Scientist: The target is a primase C-terminal domain-containing protein from Gammaproteobacteria, possibly just one domain of it: MFERARLWAYKAIRQGWPDYPEWLAACVDRASGYNAQFAQPLPANEVRHTAKSIAKWTHQHLSPAGFR

The starting binder is a nanobody: QVQLQESGGGLVQPGGSLRLSCAASGFISSISAYRWYRQAPGEEREFVAFIMSFTGISNYADSVKGRFTISRDNGKNTLYLQMNSLKPEDTAVYFCVAVDEFFRKSWGQGTQVTVSS

Co-folded model of the target and the binder:
């Protein structure tokens, strides 16, 4: 589940670059959608925590300003 | 592939309210977010609000916080913008925008909102 969200984030951030609050919201939304597909979804706070980590890292390392 | 049709624009006095609607059709399953943008004559398009399709997480431009509310109708492919306490500076063409999972945008044709006494 979080591997899917992470791989999506790498592709998505290169196609369009929103401000960080919108990027965070997008990562939470995508991870939550993937999580809901499991028979026993993870708790929402765990999903949100992981999505925040993905959003922070990708924004810092793959943004136009820090793109490398 | 996604078609967007705005409605609900018009002329209103300062302090008044309007509710904009945006009907989405076509390949809507790929849409991850909806946005409202606006453009006044001679100005660049300005972000107004977004709402995420799955979680409903939303946010607003500072200029409209507390006055505007973005929402969606569950089970219908309709986006709304409730605009309260309207000011002359809110005068613009308002665009509904669908954003796919890779932030590619599909734009509606726009609806005019005019706030004047």
């Amino acid at each position: 589940m979080f591997e899917r969200a992470r791989l999506w984030a790498y592709k998505a951030i290169r196609q369009g670059w929103p401000d960080y609050p919108e990027w965070l919201a997008a990562c939470v939304d995508r991870a939550s959608g993937y999580n809901a597909q499991f028979a026993q979804p993870l708790p929402a706070n765990e999903v949100r925590h992981t999505a925040k980590s993905i959003a922070k890292w990708t924004h810092q390392h793959l943004s136009p300003a820090g793109f490398r | 592939q996604v078609q967007l049709q705005e409605s609900g624009g018009g002329l209103v006095q300062p302090g008044g309210s309007l509710r904009l609607s945006c009907a989405a059709s076509g390949f809507i399953s790929s849409i991850s977010a909806y946005r409202w943008y606006r453009q006044a004559p001679g100005e660049e398009r300005e972000f107004v609000a977004f709402i995420m399709s799955f979680t409903g997480i939303s946010n607003y431009a500072d200029s409209v916080k507390g006055r505007f509310t973005i929402s969606r109708d569950n089970g219908k492919n309709t986006l709304y913008l409730q605009m309260n306490s309207l000011k002359p500076e809110d005068t613009a063409v308002y665009f509904c925008v669908a954003v796919d999972e890779f932030f590619r945008k599909s734009w509606g044709q726009g609806t005019q909102v005019t706030v004047s006494s």

Where is the site?

Colleague: It is a mostly helical surface between target Trp8 and Ala36. Numbering is sequential along each chain, with no antibody scheme. All structures and binding effects here are model predictions, so experiments might show something different.

Scientist: What does F50H+S53Q do in the binder's CDR2?

Colleague: Phe50 rests on target Glu22 and Ala25, while Ser53 only grazes target Asp29. The predicted effect is negative. No reliable pose emerges, so a loss of nonpolar packing is only a guess.

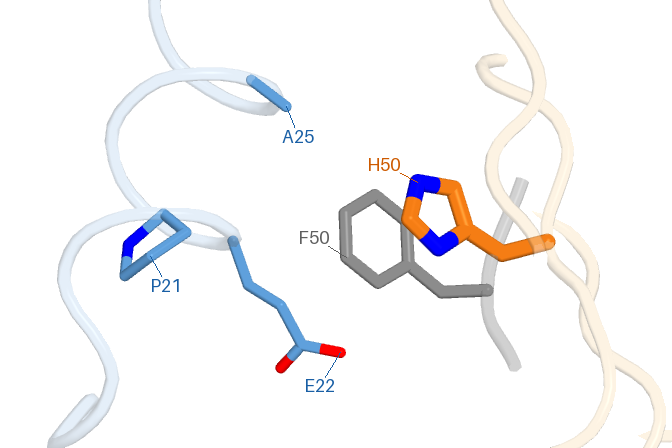
F50H near target Pro21, Glu22 and Ala25, with the old side chain gray, the new one orange and the target's residues blue. Dashes in these pictures mark polar contacts in a single prediction; the text counts only contacts that most of the models share.

Scientist: And F54I+I57V, in the same loop?

Colleague: Phe54 lies against target Ser32 and Gly33, with a backbone hydrogen bond to Asp29. Ile57 touches target Ala25 and Val28. The pair is predicted to be neutral, so the starting design remains the parent. Ile54 keeps the bond and contacts Asp29 and Gly33, while Val57 reaches only Ala25, suggesting the Val28 contact is dispensable.

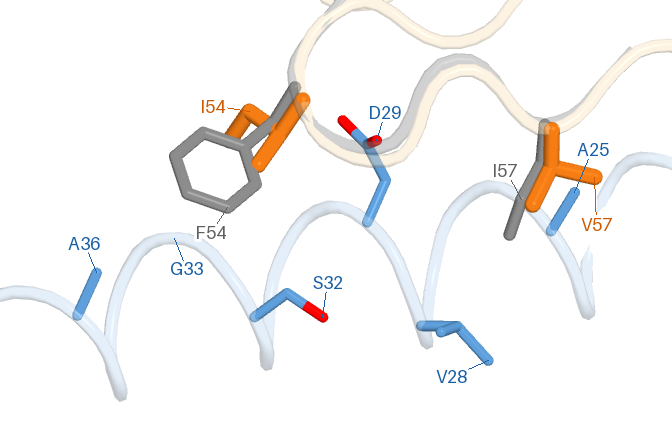
F54I+I57V beside target Ala25, Val28, Asp29, Ser32 and Gly33.

Scientist: What about E101Q+F103D in CDR3?

Colleague: Glu101 has a salt bridge to target Arg30 and a backbone hydrogen bond to Trp8. Phe103 nestles among target Trp8, Ala12, Gly16, Pro18, Trp23 and Ala26. This variant is predicted to be deleterious and cannot be placed confidently. A charge in that hydrophobic pocket could be costly, as could losing the salt bridge.

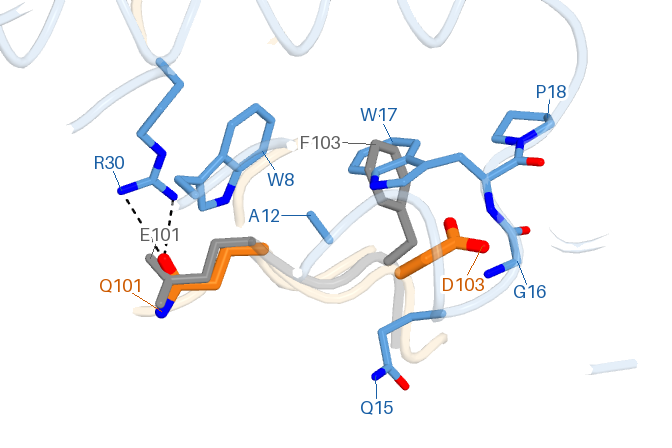
E101Q+F103D with target Trp8, Ala12, Pro18 and Arg30.

Scientist: How does F54L+I57V fare?

Colleague: It again replaces the residues over target Ser32, Gly33, Ala25 and Val28. Here the predicted effect is negative, with no dependable pose. Since F54I+I57V is neutral, the difference lies in leucine versus isoleucine at 54, perhaps in their branching.

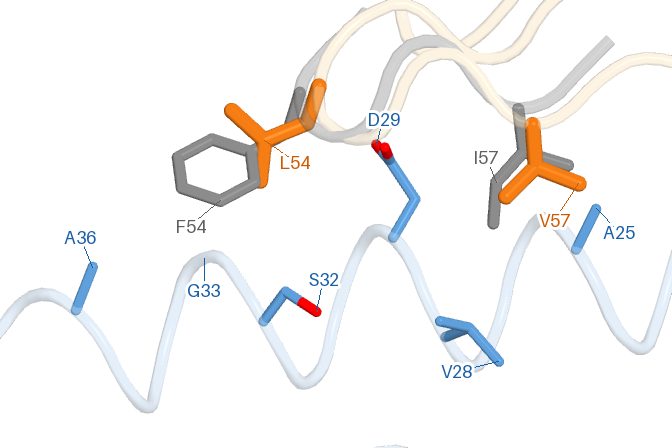
F54L+I57V beside target Ala25, Val28, Ser32 and Gly33.

Scientist: And M52N+F103L?

Colleague: Met52 in CDR2 covers target Ala25, Ala26 and Asp29, and Phe103 occupies the pocket. The combination is predicted to be deleterious. Its geometry is uncertain, but both mutations plausibly reduce hydrophobic contact.

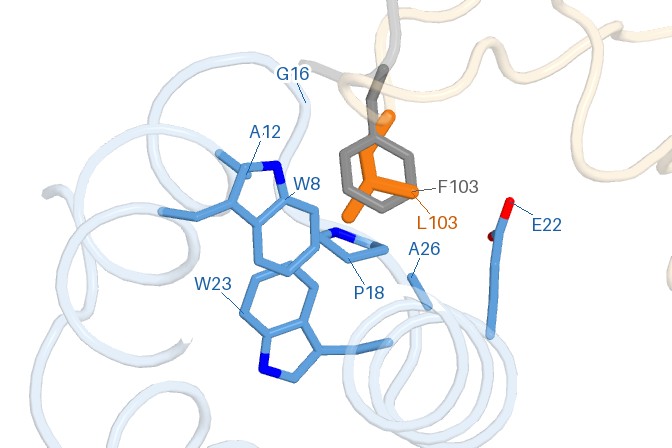
F103L among target Trp8, Ala12, Pro18 and Trp23.

Scientist: What happens with R35K+F102M?

Colleague: Arg35 in CDR1 forms a salt bridge with target Glu22, and Phe102 in CDR3 leans on target Trp8, Lys11, Ala12 and Gln15. The predicted effect is positive, and this becomes the parent. Lys35 keeps the bridge, and Met102 keeps all those neighbors except Trp8. The contacts alone don't explain the gain.

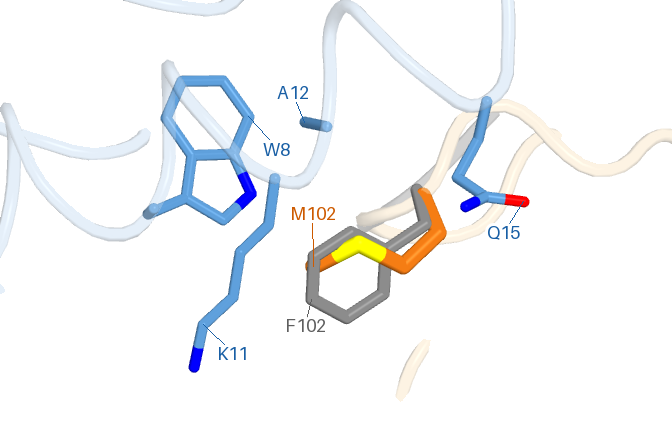
F102M against target Trp8, Lys11, Ala12 and Gln15.

Scientist: What does F103L do alone?

Colleague: In this parent, Phe103 touches target Trp8, Ala12, Pro18, Trp23 and Ala26. The mutation is predicted to be neutral and is not kept. Leucine retains Ala12, Pro18 and Trp23, apparently enough hydrophobic contact in this background.

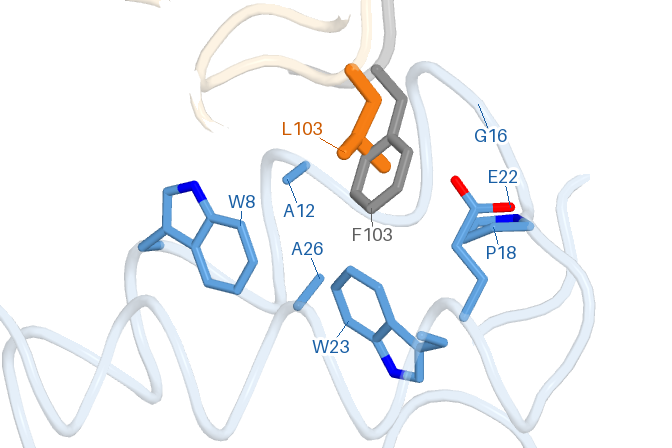
F103L with target Trp8, Ala12, Pro18, Trp23 and Ala26.

Scientist: And T55F+F103M?

Colleague: Thr55 in CDR2 holds target Asp29 with two hydrogen bonds, one involving backbone, while Phe103 sits in the pocket. The predicted effect is strongly negative, and no trustworthy pose results. Phenylalanine has no hydroxyl to offer Asp29, a plausible cause, though Met103 may contribute.

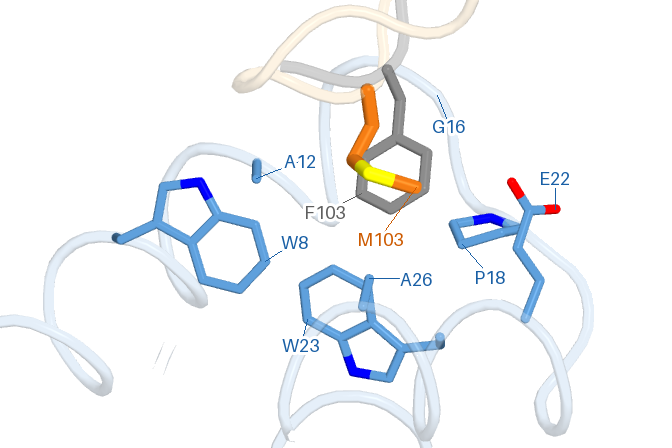
F103M among target Trp8, Ala12, Pro18 and Trp23.

Scientist: What about K35R+F103L?

Colleague: Lys35 pairs with target Glu22, and Phe103 has the same pocket neighbors. Together the mutations are predicted to be deleterious. Arg35 still makes the salt bridge, but Leu103 touches only target Ala12. As F103L alone is neutral, lysine seems preferable at 35, at least alongside Leu103.

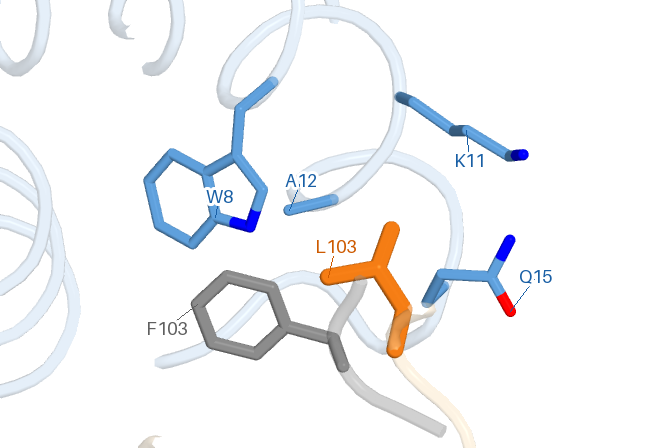
F103L near target Trp8, Lys11, Ala12 and Gln15, with the old binder laid onto the new pose.

Scientist: And F50L by itself?

Colleague: It removes the ring lying on target Glu22 and Ala25. The predicted effect is negative. The new contacts are uncertain, but leucine is also nonpolar, so the ring's size or flatness probably matters.

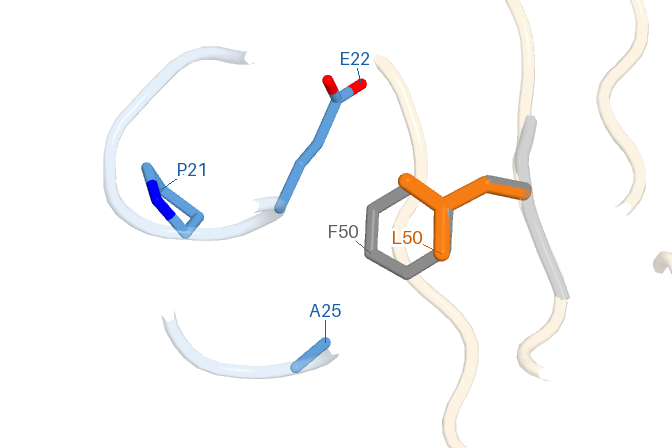
F50L beside target Pro21, Glu22 and Ala25.

Scientist: How about M52A+M102F?

Colleague: Met52 spans target Ala25, Ala26 and Asp29, and Met102 meets target Lys11, Ala12 and Gln15. This variant is predicted to be deleterious and lacks a reliable pose. Alanine may leave a gap, and restoring Phe102 may undo some of the earlier gain.

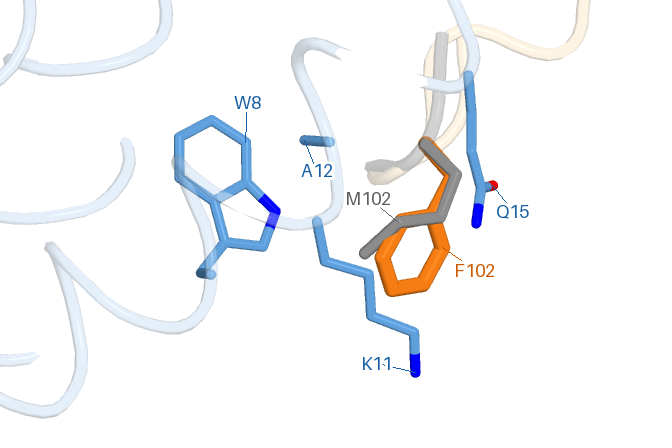
M102F against target Trp8, Lys11, Ala12 and Gln15.

Scientist: What does F54N+F103N do?

Colleague: Phe54 now covers target Ser32, Gly33 and Ala36, and Phe103 remains in its pocket. The predicted effect is negative. Without a confident placement, I can only infer that small polar amides substitute poorly for one or both rings.

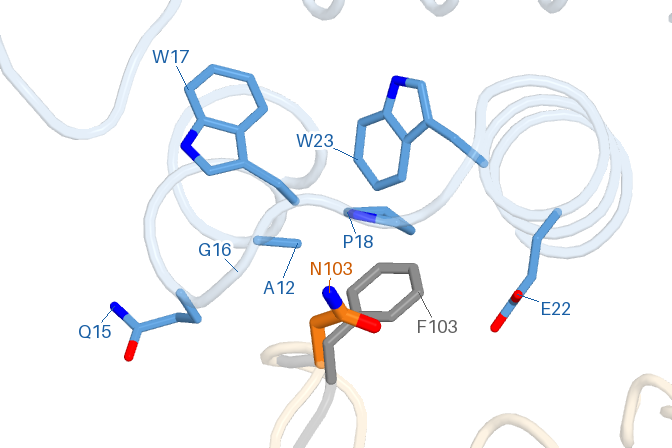
F103N near target Ala12, Gly16, Pro18 and Trp23.

Scientist: And E101A?

Colleague: Glu101 has its backbone hydrogen bond to target Trp8 and touches Arg30, though without a salt bridge in this parent. The mutation is predicted to be beneficial and is carried forward. Ala101 keeps only the backbone bond. Perhaps glutamate pays a price for shedding water with little charge pairing in return.

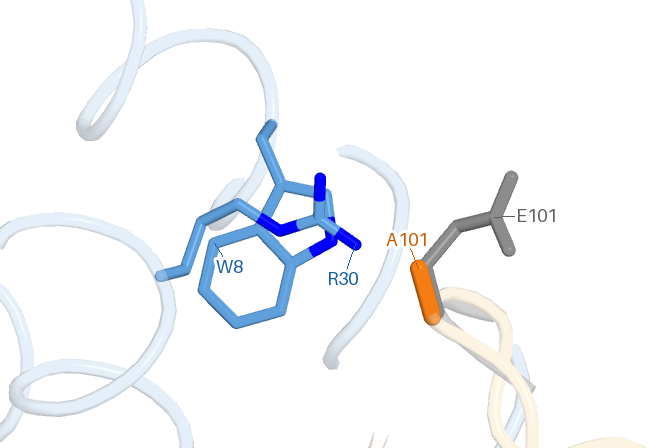
E101A with target Trp8 and Arg30.

Scientist: What about S32F+A33Y in CDR1?

Colleague: Ser32 hydrogen-bonds to target Arg30, and Ala33 has no consistent contact. The predicted effect is positive, giving a new parent. Phe32 lies against target Trp8, Ala26, Asp29 and Arg30, while Tyr33 touches and hydrogen-bonds to target Glu22. Phe103 also picks up contact with Trp8. The broader interface probably helps, though neither mutation can be credited separately.

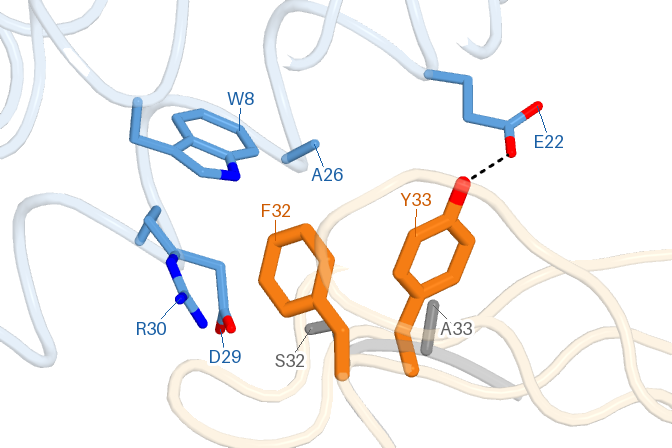
S32F+A33Y with target Trp8, Glu22, Ala26, Asp29 and Arg30.

Scientist: And M52F?

Colleague: Met52 still covers target Ala25, Ala26 and Asp29. The swap is predicted to be neutral, so methionine stays. Phe52 meets the same residues, while Phe103 loses target Trp8. Either large hydrophobic side chain seems to serve.

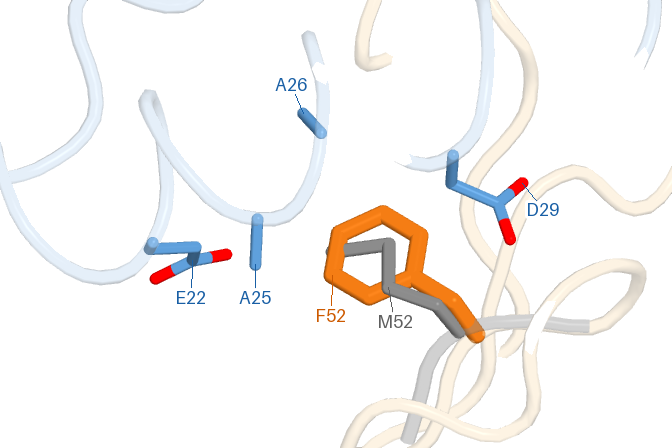
M52F over target Glu22, Ala25, Ala26 and Asp29.

Scientist: How does F50N+I57V fare?

Colleague: Phe50 contacts target Glu22 and Ala25, and Ile57 contacts Ala25 and Val28. The pair is predicted to be strongly deleterious, with no dependable pose. Shrinking both may uncover the patch around Ala25. That fits the setbacks in every variant replacing Phe50, although Val57 could contribute.

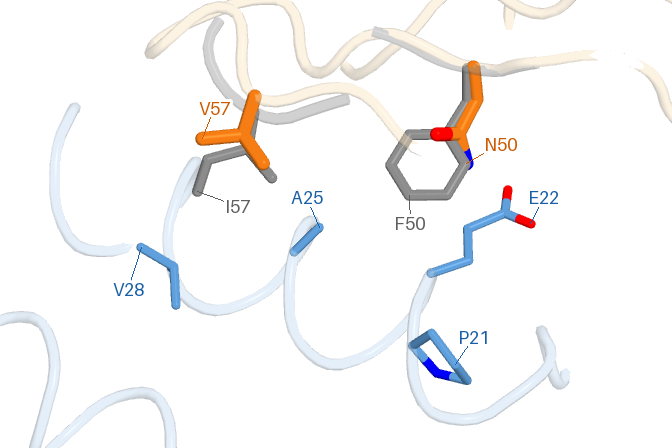
F50N+I57V near target Pro21, Glu22, Ala25 and Val28, with the variant laid onto the earlier design's pose.

Scientist: Which design comes out best overall?

Colleague: The one carrying S32F+A33Y+R35K+E101A+F102M: QVQLQESGGGLVQPGGSLRLSCAASGFISSIFYYKWYRQAPGEEREFVAFIMSFTGISNYADSVKGRFTISRDNGKNTLYLQMNSLKPEDTAVYFCVAVDAMFRKSWGQGTQVTVSS

Its predicted binding is far better than the starting design's, and its modelled interface is moderately confident.

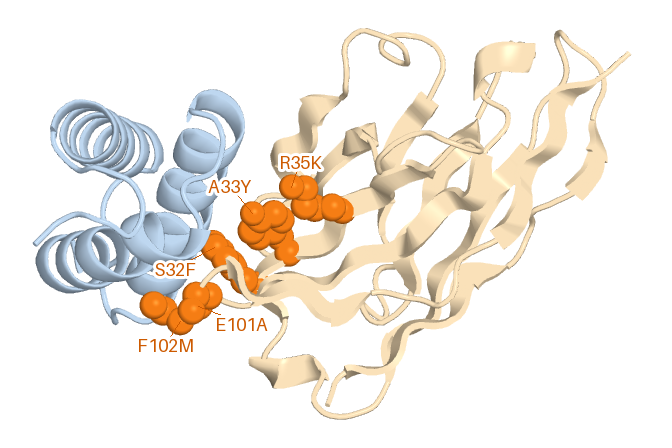
The whole final complex, target pale blue and binder pale orange, with side chains that differ from the start as orange spheres.

Scientist: So what does this target want from a binder?

Colleague: The predictions favor broad hydrophobic coverage with polar partners for the target's acidic residues. Binder Phe103 fills the pocket around target Ala12, Pro18 and Trp23, where leucine is tolerated only in some backgrounds. Beside it, the favored combination is a small Ala101, bonded through backbone to target Trp8, and Met102. Along the target helix bearing Ala25 and Asp29, they favor aromatic rings at binder 32 and 50, methionine or phenylalanine at 52, phenylalanine or isoleucine at 54, and a branched nonpolar residue at 57. Binder Tyr33 and Lys35 partner target Glu22, and binder Thr55 partners Asp29.

They argue against replacing Phe50 and, on evidence from paired mutations, against small or polar residues at 52, leucine or asparagine at 54, a bulky ring at 55, and polar or charged residues at 103.